The target is a bacterial Pleckstrin homology domain-containing protein from Humibacillus sp. DSM 29435, possibly just one domain of it.

Target sequence: MDRVGDVLTDDEDLVAIVATFQRLIAVTSRRLLLLEKSGDYSVIRNNQISSIEVSDGRGQEKFLKIYFGGGLSRTISVPGKRQATAIVSAAAR

Starting binder, a 79-residue minibinder: EEEEEEEEEEVIKEIIRIVKAFIKLLKKEMEDKDSKLSETNKENIIGVIQFIKNNYPGNKELRRLAKELQDILRKMLEQ

This is the structural model for those sequences.
């Protein structure tokens, strides 16, 4: 409790970070974190990710459909190809 | 209510922790002079600064971290 909500452990390194107007997306050595303006966040452990599909959105926007455990998936958007590649590469590590 | 405030504070603490981890990563990379990572990180720095300013303009700690990121970005551009 007094660890001030320590989500990142001592042996957990940040690998990639992407921010949009409304959302902060972080991939660490252990987890993918989705942090939203609403105060909610989602955590997907890297070892639970089975695949990530990349598709085109509006303009240069890309959608990442993240498949994890039991046929579940989560779709997020990022502003461009470079950001999508960074997240996919970080999660594959 | 108090329960909602505690959850929002926990998310803000998490964001602060992640941004601090990002700053630590950036300082380490500046020491190593990896130009490939430097270009991608410039875009990410700008994005994180804008995220903080747009969503948490009243948070003193996040404003301080955003200023630190701005200083890092300036140094990277001077290289």
């Amino acid at each position: 409790m007094d660890r001030v909500g320590d989500v990142l452990t001592d042996d957990e390194d940040l690998v990639a970070i992407v921010a949009t107007f409304q959302r902060l997306i972080a991939v660490t050595s252990r987890r993918l974190l989705l942090l939203e303006k609403s105060g909610d966040y989602s955590v997907i452990r890297n070892n639970q990710i089975s695949s990530i599909e990349v598709s085109d959105g509006r303009g240069q926007e890309k959608f990442l459909k993240i498949y994890f455990g039991g046929g579940l998936s989560r779709t997020i958007s990022v502003p461009g190809k470079r950001q999508a590649t960074a997240i996919v590469s970080a999660a594959a590590r | 209510e108090e329960e909602e405030e505690e959850e929002e504070e926990e998310v803000i603490k998490e964001i602060i922790r992640i941004v601090k981890a990002f700053i630590k990563l950036l300082k380490k990379e500046m020491e190593d002079k990896d130009s490939k990572l430097s270009e991608t990180n410039k875009e990410n720095i700008i994005g994180v600064i804008q995220f903080i300013k747009n969503n948490y303009p009243g948070n003193k700690e996040l404003r301080r971290l955003a200023k630190e990121l701005q200083d890092i970005l300036r140094k990277m551009l001077e290289q």

The site centers on target strands bearing I17, A19, L24, L33, L35 and Y41, bordered by loop residues V7, L14, F21 and K37 and a helix carrying R82 and Q83. Two binder helices lie against it. Every structure here, and every gain, loss or tie, is calculated rather than measured. Each mutant is made from, and compared with, the best design so far.

In binder helix 2, V48 rests on target I17, and F51 on Q22, R23 and L24. Do V48I and F51W tighten or loosen the modelled complex?

Prediction: They loosen it greatly. Both new side chains reach target A19, and W51 hydrogen-bonds to the T20 backbone, but binder I18 loses target L33. The extra bulk may disturb how the helices sit.

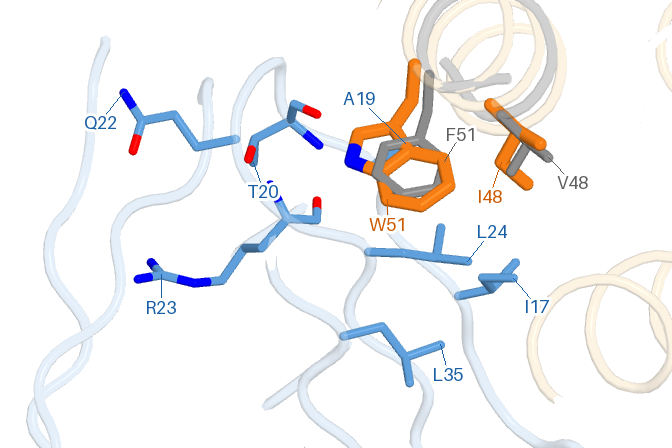
F51W and V48I near target I17, A19, T20 and L24, with old side chains gray, new ones orange and target residues blue. The close-ups each come from a single predicted structure, whose polar contacts are dashed; the description keeps to bonds found in a majority of the models.

Binder N54 lies against target F21, while N55 hydrogen-bonds to that residue's backbone and touches K37. Can N54L with N55D raise binding?

Prediction: No, the pair lowers it. The binder shifts, and both positions only graze the target. Aspartate cannot donate the hydrogen bond that asparagine does, which may contribute.

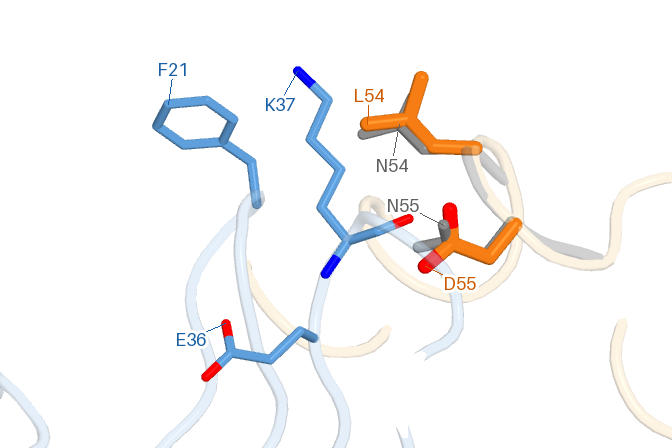
N55D and N54L near target F21, E36 and K37, with the old binder overlaid on the new pose.

Binder E43 forms a salt bridge with target R82 and a hydrogen bond with Q83, and V48 touches I17. Would the binder bind better or worse after E43Y and V48Y?

Prediction: Much worse. No reliable bound arrangement emerges. Losing the charge pair, crowding target I17 with a ring, or both could be responsible.

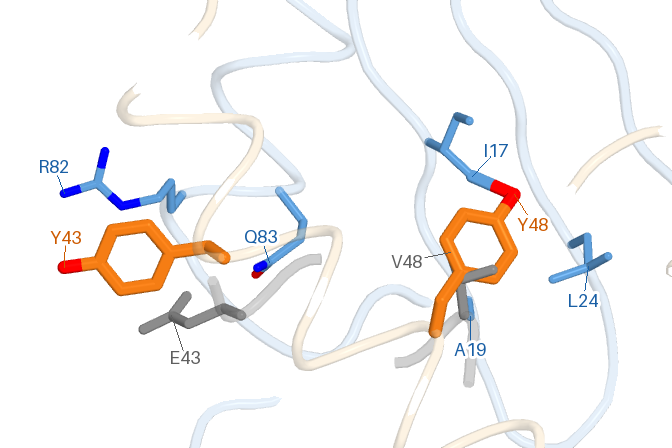
V48Y and E43Y with target I17, A19, R82 and Q83.

Binder E7, in a loop, brushes target G39, and L25 in helix 1 brushes L14. Do E7H and L25M strengthen or weaken the computed complex?

Prediction: Neither; it is about the same, and the pair is not kept. H7 hydrogen-bonds to the target G39 backbone, while M25 remains marginal. Both positions seem peripheral.

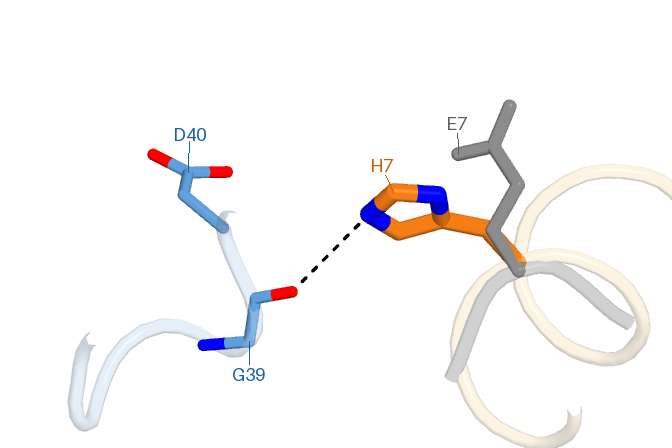
E7H beside target G39 and D40.

Binder V11, in helix 1, sits on target G39, D40 and Y41, and N54 touches F21. Is binding raised by V11N and N54D?

Prediction: No, it falls sharply. N11 hydrogen-bonds to the target G39 backbone but leaves Y41, and D54 has no lasting contact. One polar bond probably cannot replace the lost packing.

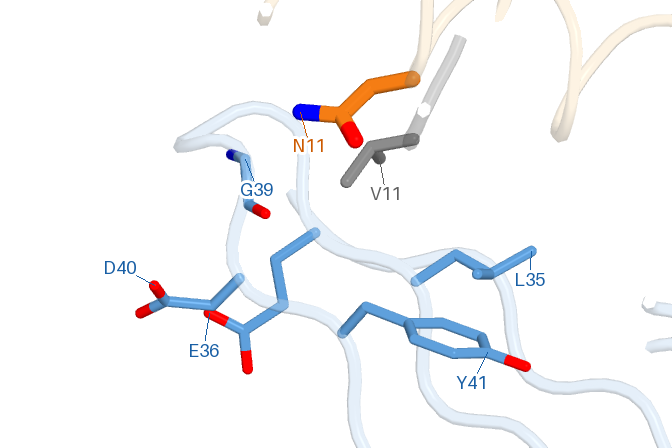
V11N near target G39, D40 and Y41.

Binder E14, in helix 1, leans on target V7, and V48 on I17. Should binding be better or worse with E14K and V48D?

Prediction: Far worse, and the binder cannot be placed with confidence. Burying a carboxylate against hydrophobic target I17 is a plausible cause, though the charge reversal at binder position 14 may matter too.

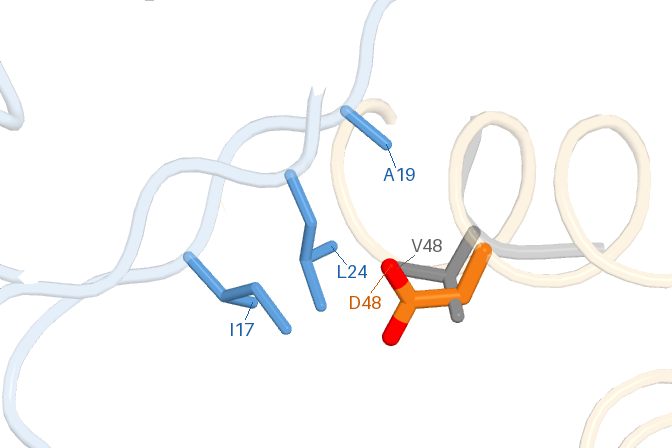
V48D near target I17, A19 and L24, with the mutant overlaid on the earlier pose.

Binder E43 pairs with target R82 and Q83, and F51 covers Q22, R23 and L24. Do E43Q and F51I make the modelled complex tighter or looser?

Prediction: Much looser, with no dependable binding geometry. Glutamine lacks the charge for a salt bridge and isoleucine lacks the broad ring, so two anchors may be failing together.

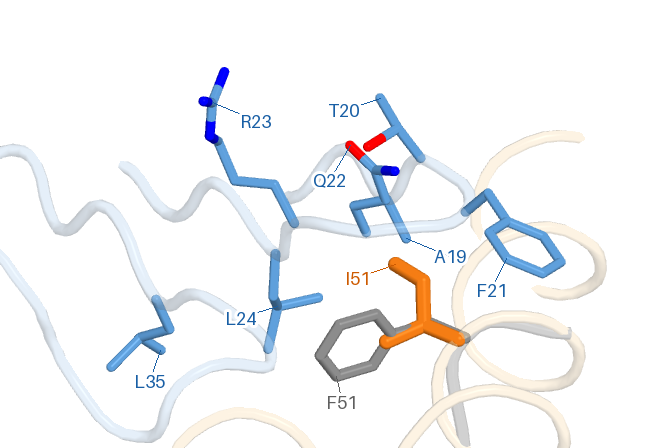
F51I near target Q22, R23 and L24, with the mutant overlaid on the earlier pose.

Binder loop residue E4 has no consistent target contact, and T40 in helix 2 just reaches R82. Do E4R and T40L raise binding?

Prediction: They do, and this mutant becomes the best design so far. L40 settles against target R82 and Q83, plausibly on the nonpolar stretches of their side chains. R4 still makes no stable contact, so leucine is the likelier contributor, although neither substitution is tested alone.

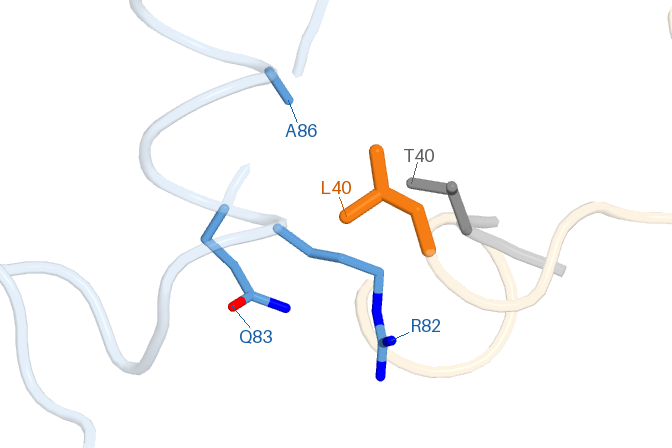
T40L against target R82, Q83 and A86.

Binder A21, in helix 1, touches target L14, and N55 meets the F21 backbone and K37. Would the binder do better or worse after A21T and N55H?

Prediction: Worse. H55 keeps asparagine's contacts and T21 adds target L8, but binder F22 and V48 lose target L14 and I17, respectively. The branched threonine may fit poorly where alanine sits close.

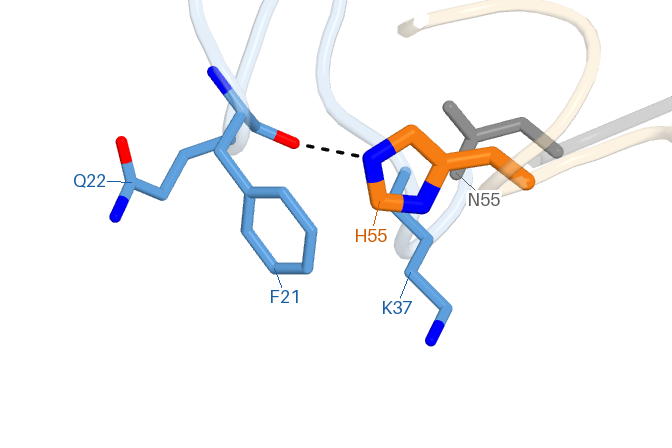
N55H beside target F21, Q22 and K37.

Binder F22, in helix 1, spans target L14 and I17, and L40 rests on R82 and Q83. Do F22N and L40E tighten or loosen the complex in the model?

Prediction: They loosen it considerably. N22 loses target L14, and E40 hardly meets R82 despite their opposite charges. Both spots appear to prefer nonpolar surface.

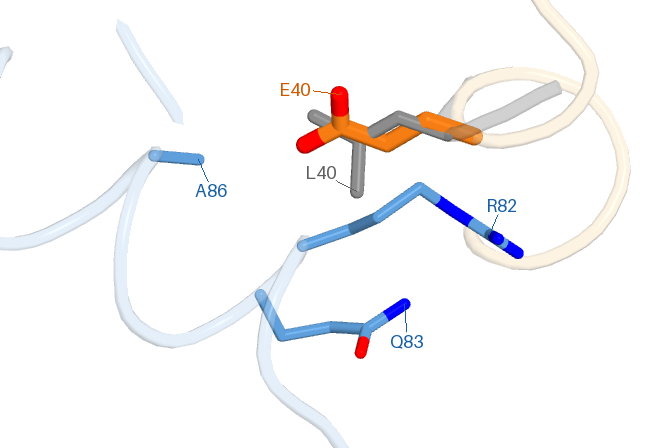
L40E near target R82, Q83 and A86.

Binder E10, early in helix 1, makes no regular target contact, while L25 now lies against L14. Does binding rise with E10P and L25M?

Prediction: It does, and both are carried forward. P10 skims target Y41, M25 skims L14 and V15, and binder V11 and I18 gain packing on L35 and I17, respectively. Proline may steady the start of the helix; the earlier neutral pair containing L25M hints that methionine matters less.

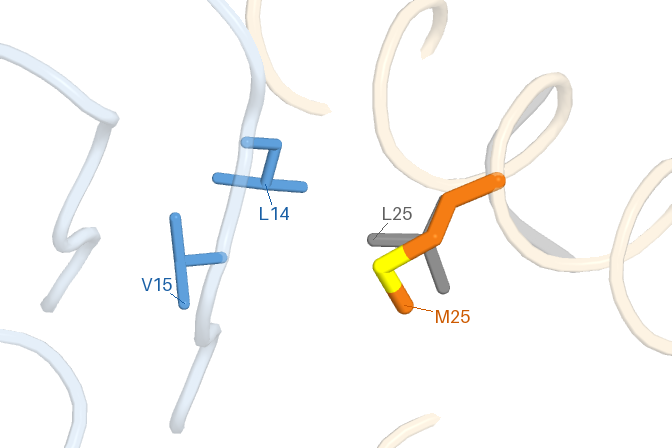
L25M beside target L14 and V15.

Binder N54 now only grazes target F21, while N55 holds the F21 backbone and touches K37. Is binding better or worse after N54E and N55H?

Prediction: Worse. Both new residues pack against target F21, and the hydrogen bond survives, so the contacts do not explain the decline.

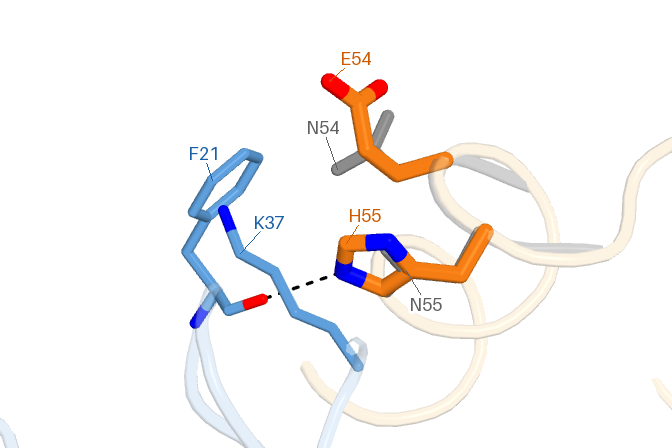
N55H and N54E with target F21 and K37.

Binder R17, in helix 1, touches target L8 and hydrogen-bonds to its backbone, and L40 contacts R82 and Q83. Do R17D and L40Y firm up or weaken the modelled complex?

Prediction: They weaken it. D17 touches target V7 but makes no hydrogen bond. Y40 bonds to the target I17 backbone and trades Q83 for A86, which apparently does not compensate.

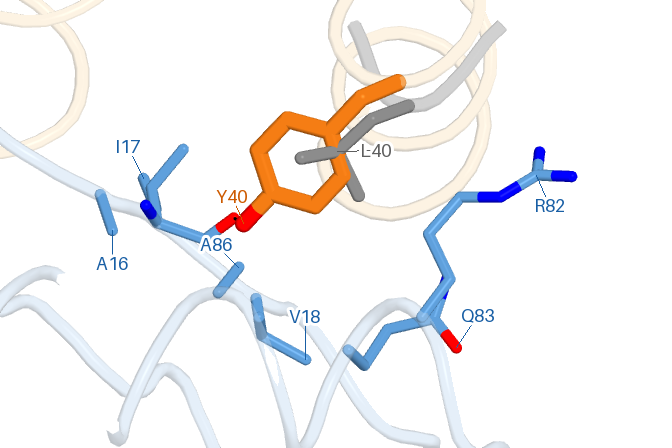
L40Y near target I17, R82, Q83 and A86.

Binder V11 nestles against target L35, G39 and Y41, and R17 engages L8. Can V11S and R17Y raise binding?

Prediction: No, they lower it steeply. Y17 preserves the backbone bond to target L8, but S11, like asparagine before it, bonds to G39 while giving up Y41. It also loses L35, reinforcing the inference that binder position 11 needs a hydrophobic side chain.

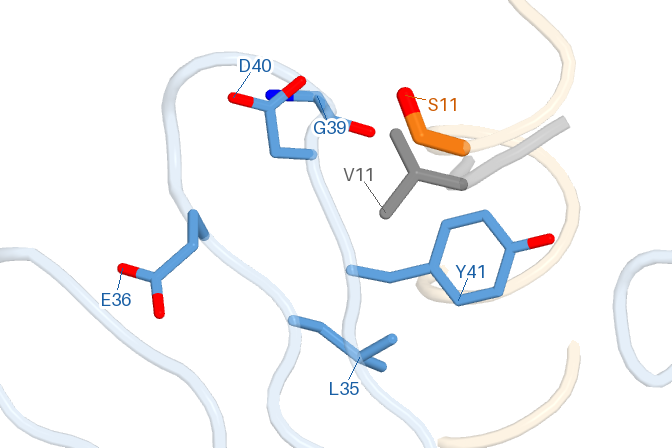
V11S near target L35, G39 and Y41.

Binder F22 covers target L14 and I17, and N44 in helix 2 hydrogen-bonds to the I17 backbone. With F22R and N44S, should the binder fare better or worse?

Prediction: Worse. Those contacts persist, though binder L40 loses target Q83. Arginine's charge is probably a poor match for two hydrophobic neighbors.

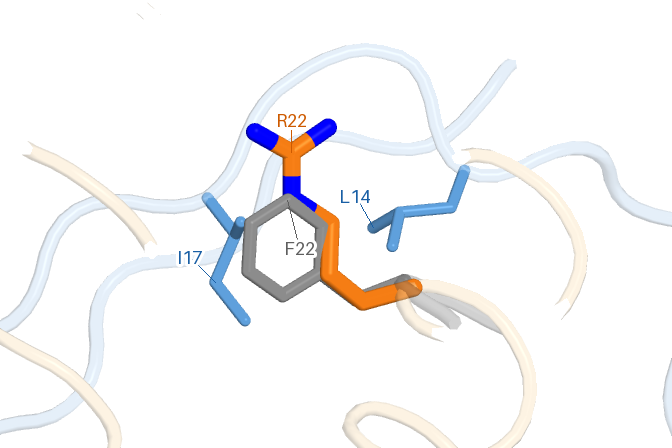
F22R beside target L14 and I17.

Binder E14 touches target V7 and L35, and loop residue Y56 brushes E36 and K37. Do E14W and Y56E tighten or loosen the computed complex?

Prediction: Neither, and they are left behind. W14 spreads across target V7, L8, L33, L35 and Y41, among others, and bonds to the D6 backbone. However, binder V11 and I15 lose target L35, I15 loses L24, and E56 has no lasting contact. The large ring may displace as much packing as it adds.

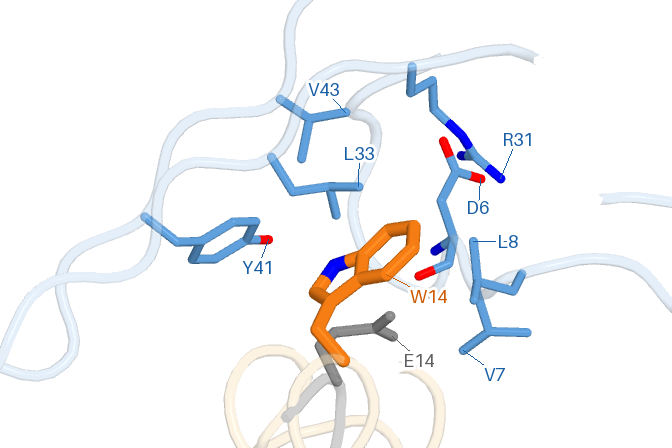
E14W among target D6, V7, L8, L33 and Y41.

Binder F22 lies on target L14 and I17, and L40 on R82 and Q83. Is binding increased by F22I and L40I?

Prediction: No, it drops. I22 keeps both partners, but I40 leaves target R82 and Q83 and scarcely reaches I17. Shape seems to matter as well as hydrophobicity.

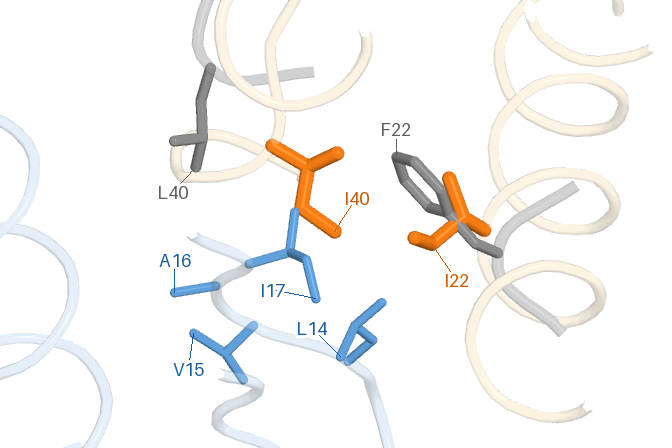
L40I and F22I near target L14 and I17, with the old binder overlaid on the new pose.

Binder E14 contacts target V7 and L35, and N55 meets the F21 backbone and K37. Would the binder bind better or worse after E14M and N55H?

Prediction: Better, and both are kept. M14 reaches target V4, V7, L35 and Y41, while H55 retains the hydrogen bond and packs on F21 and K37. Flexible methionine likely fills this hydrophobic patch without displacing its neighbors. N55H also appears in two weaker mutants, so its own contribution is uncertain.

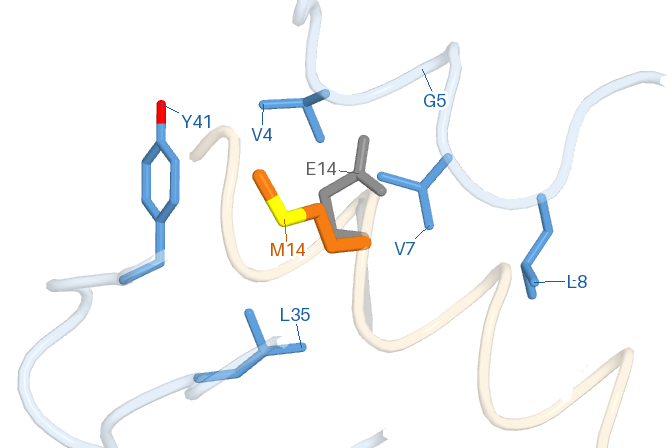
E14M among target V4, V7, L35 and Y41.

This last mutant is the best overall, combining E4R, E10P, E14M, L25M, T40L and N55H. It is predicted to bind far better than the starting design, with a confidently modelled interface.

Final sequence: EEEREEEEEPVIKMIIRIVKAFIKMLKKEMEDKDSKLSELNKENIIGVIQFIKNHYPGNKELRRLAKELQDILRKMLEQ

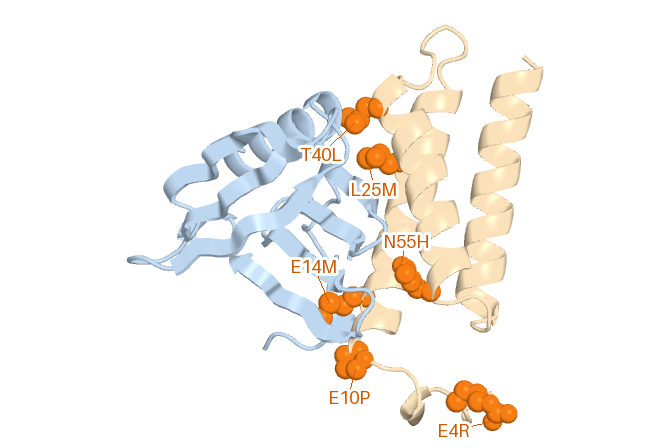
The final complex, with the target pale blue, the binder pale orange and side chains that differ from the start as orange spheres.

The predictions favor a hydrophobic face on binder helix 1: valine at 11 and methionine at 14 around target L35, isoleucines at 15 and 18 over L24, A26 and L33, a small alanine at 21 against L14, and phenylalanine at 22 against I17. Binder R17 adds hydrogen bonds to the target backbone.

On helix 2, they favor leucine at 40 and glutamate at 43 against target R82 and Q83, a compact valine at 48 on I17, and phenylalanine at 51 on R23 and L24. Binder positions 44 and 55 appear to suit hydrogen-bond donors facing the backbones of target I17 and F21.

They disfavor polar replacements at binder positions 11, 22 and 48, extra bulk at 48 and 51, acids at 54, and loss of the charge at 43. Because the substitutions come in pairs, these preferences are inferences, but a well-fitting side chain generally seems worth more here than an extra contact.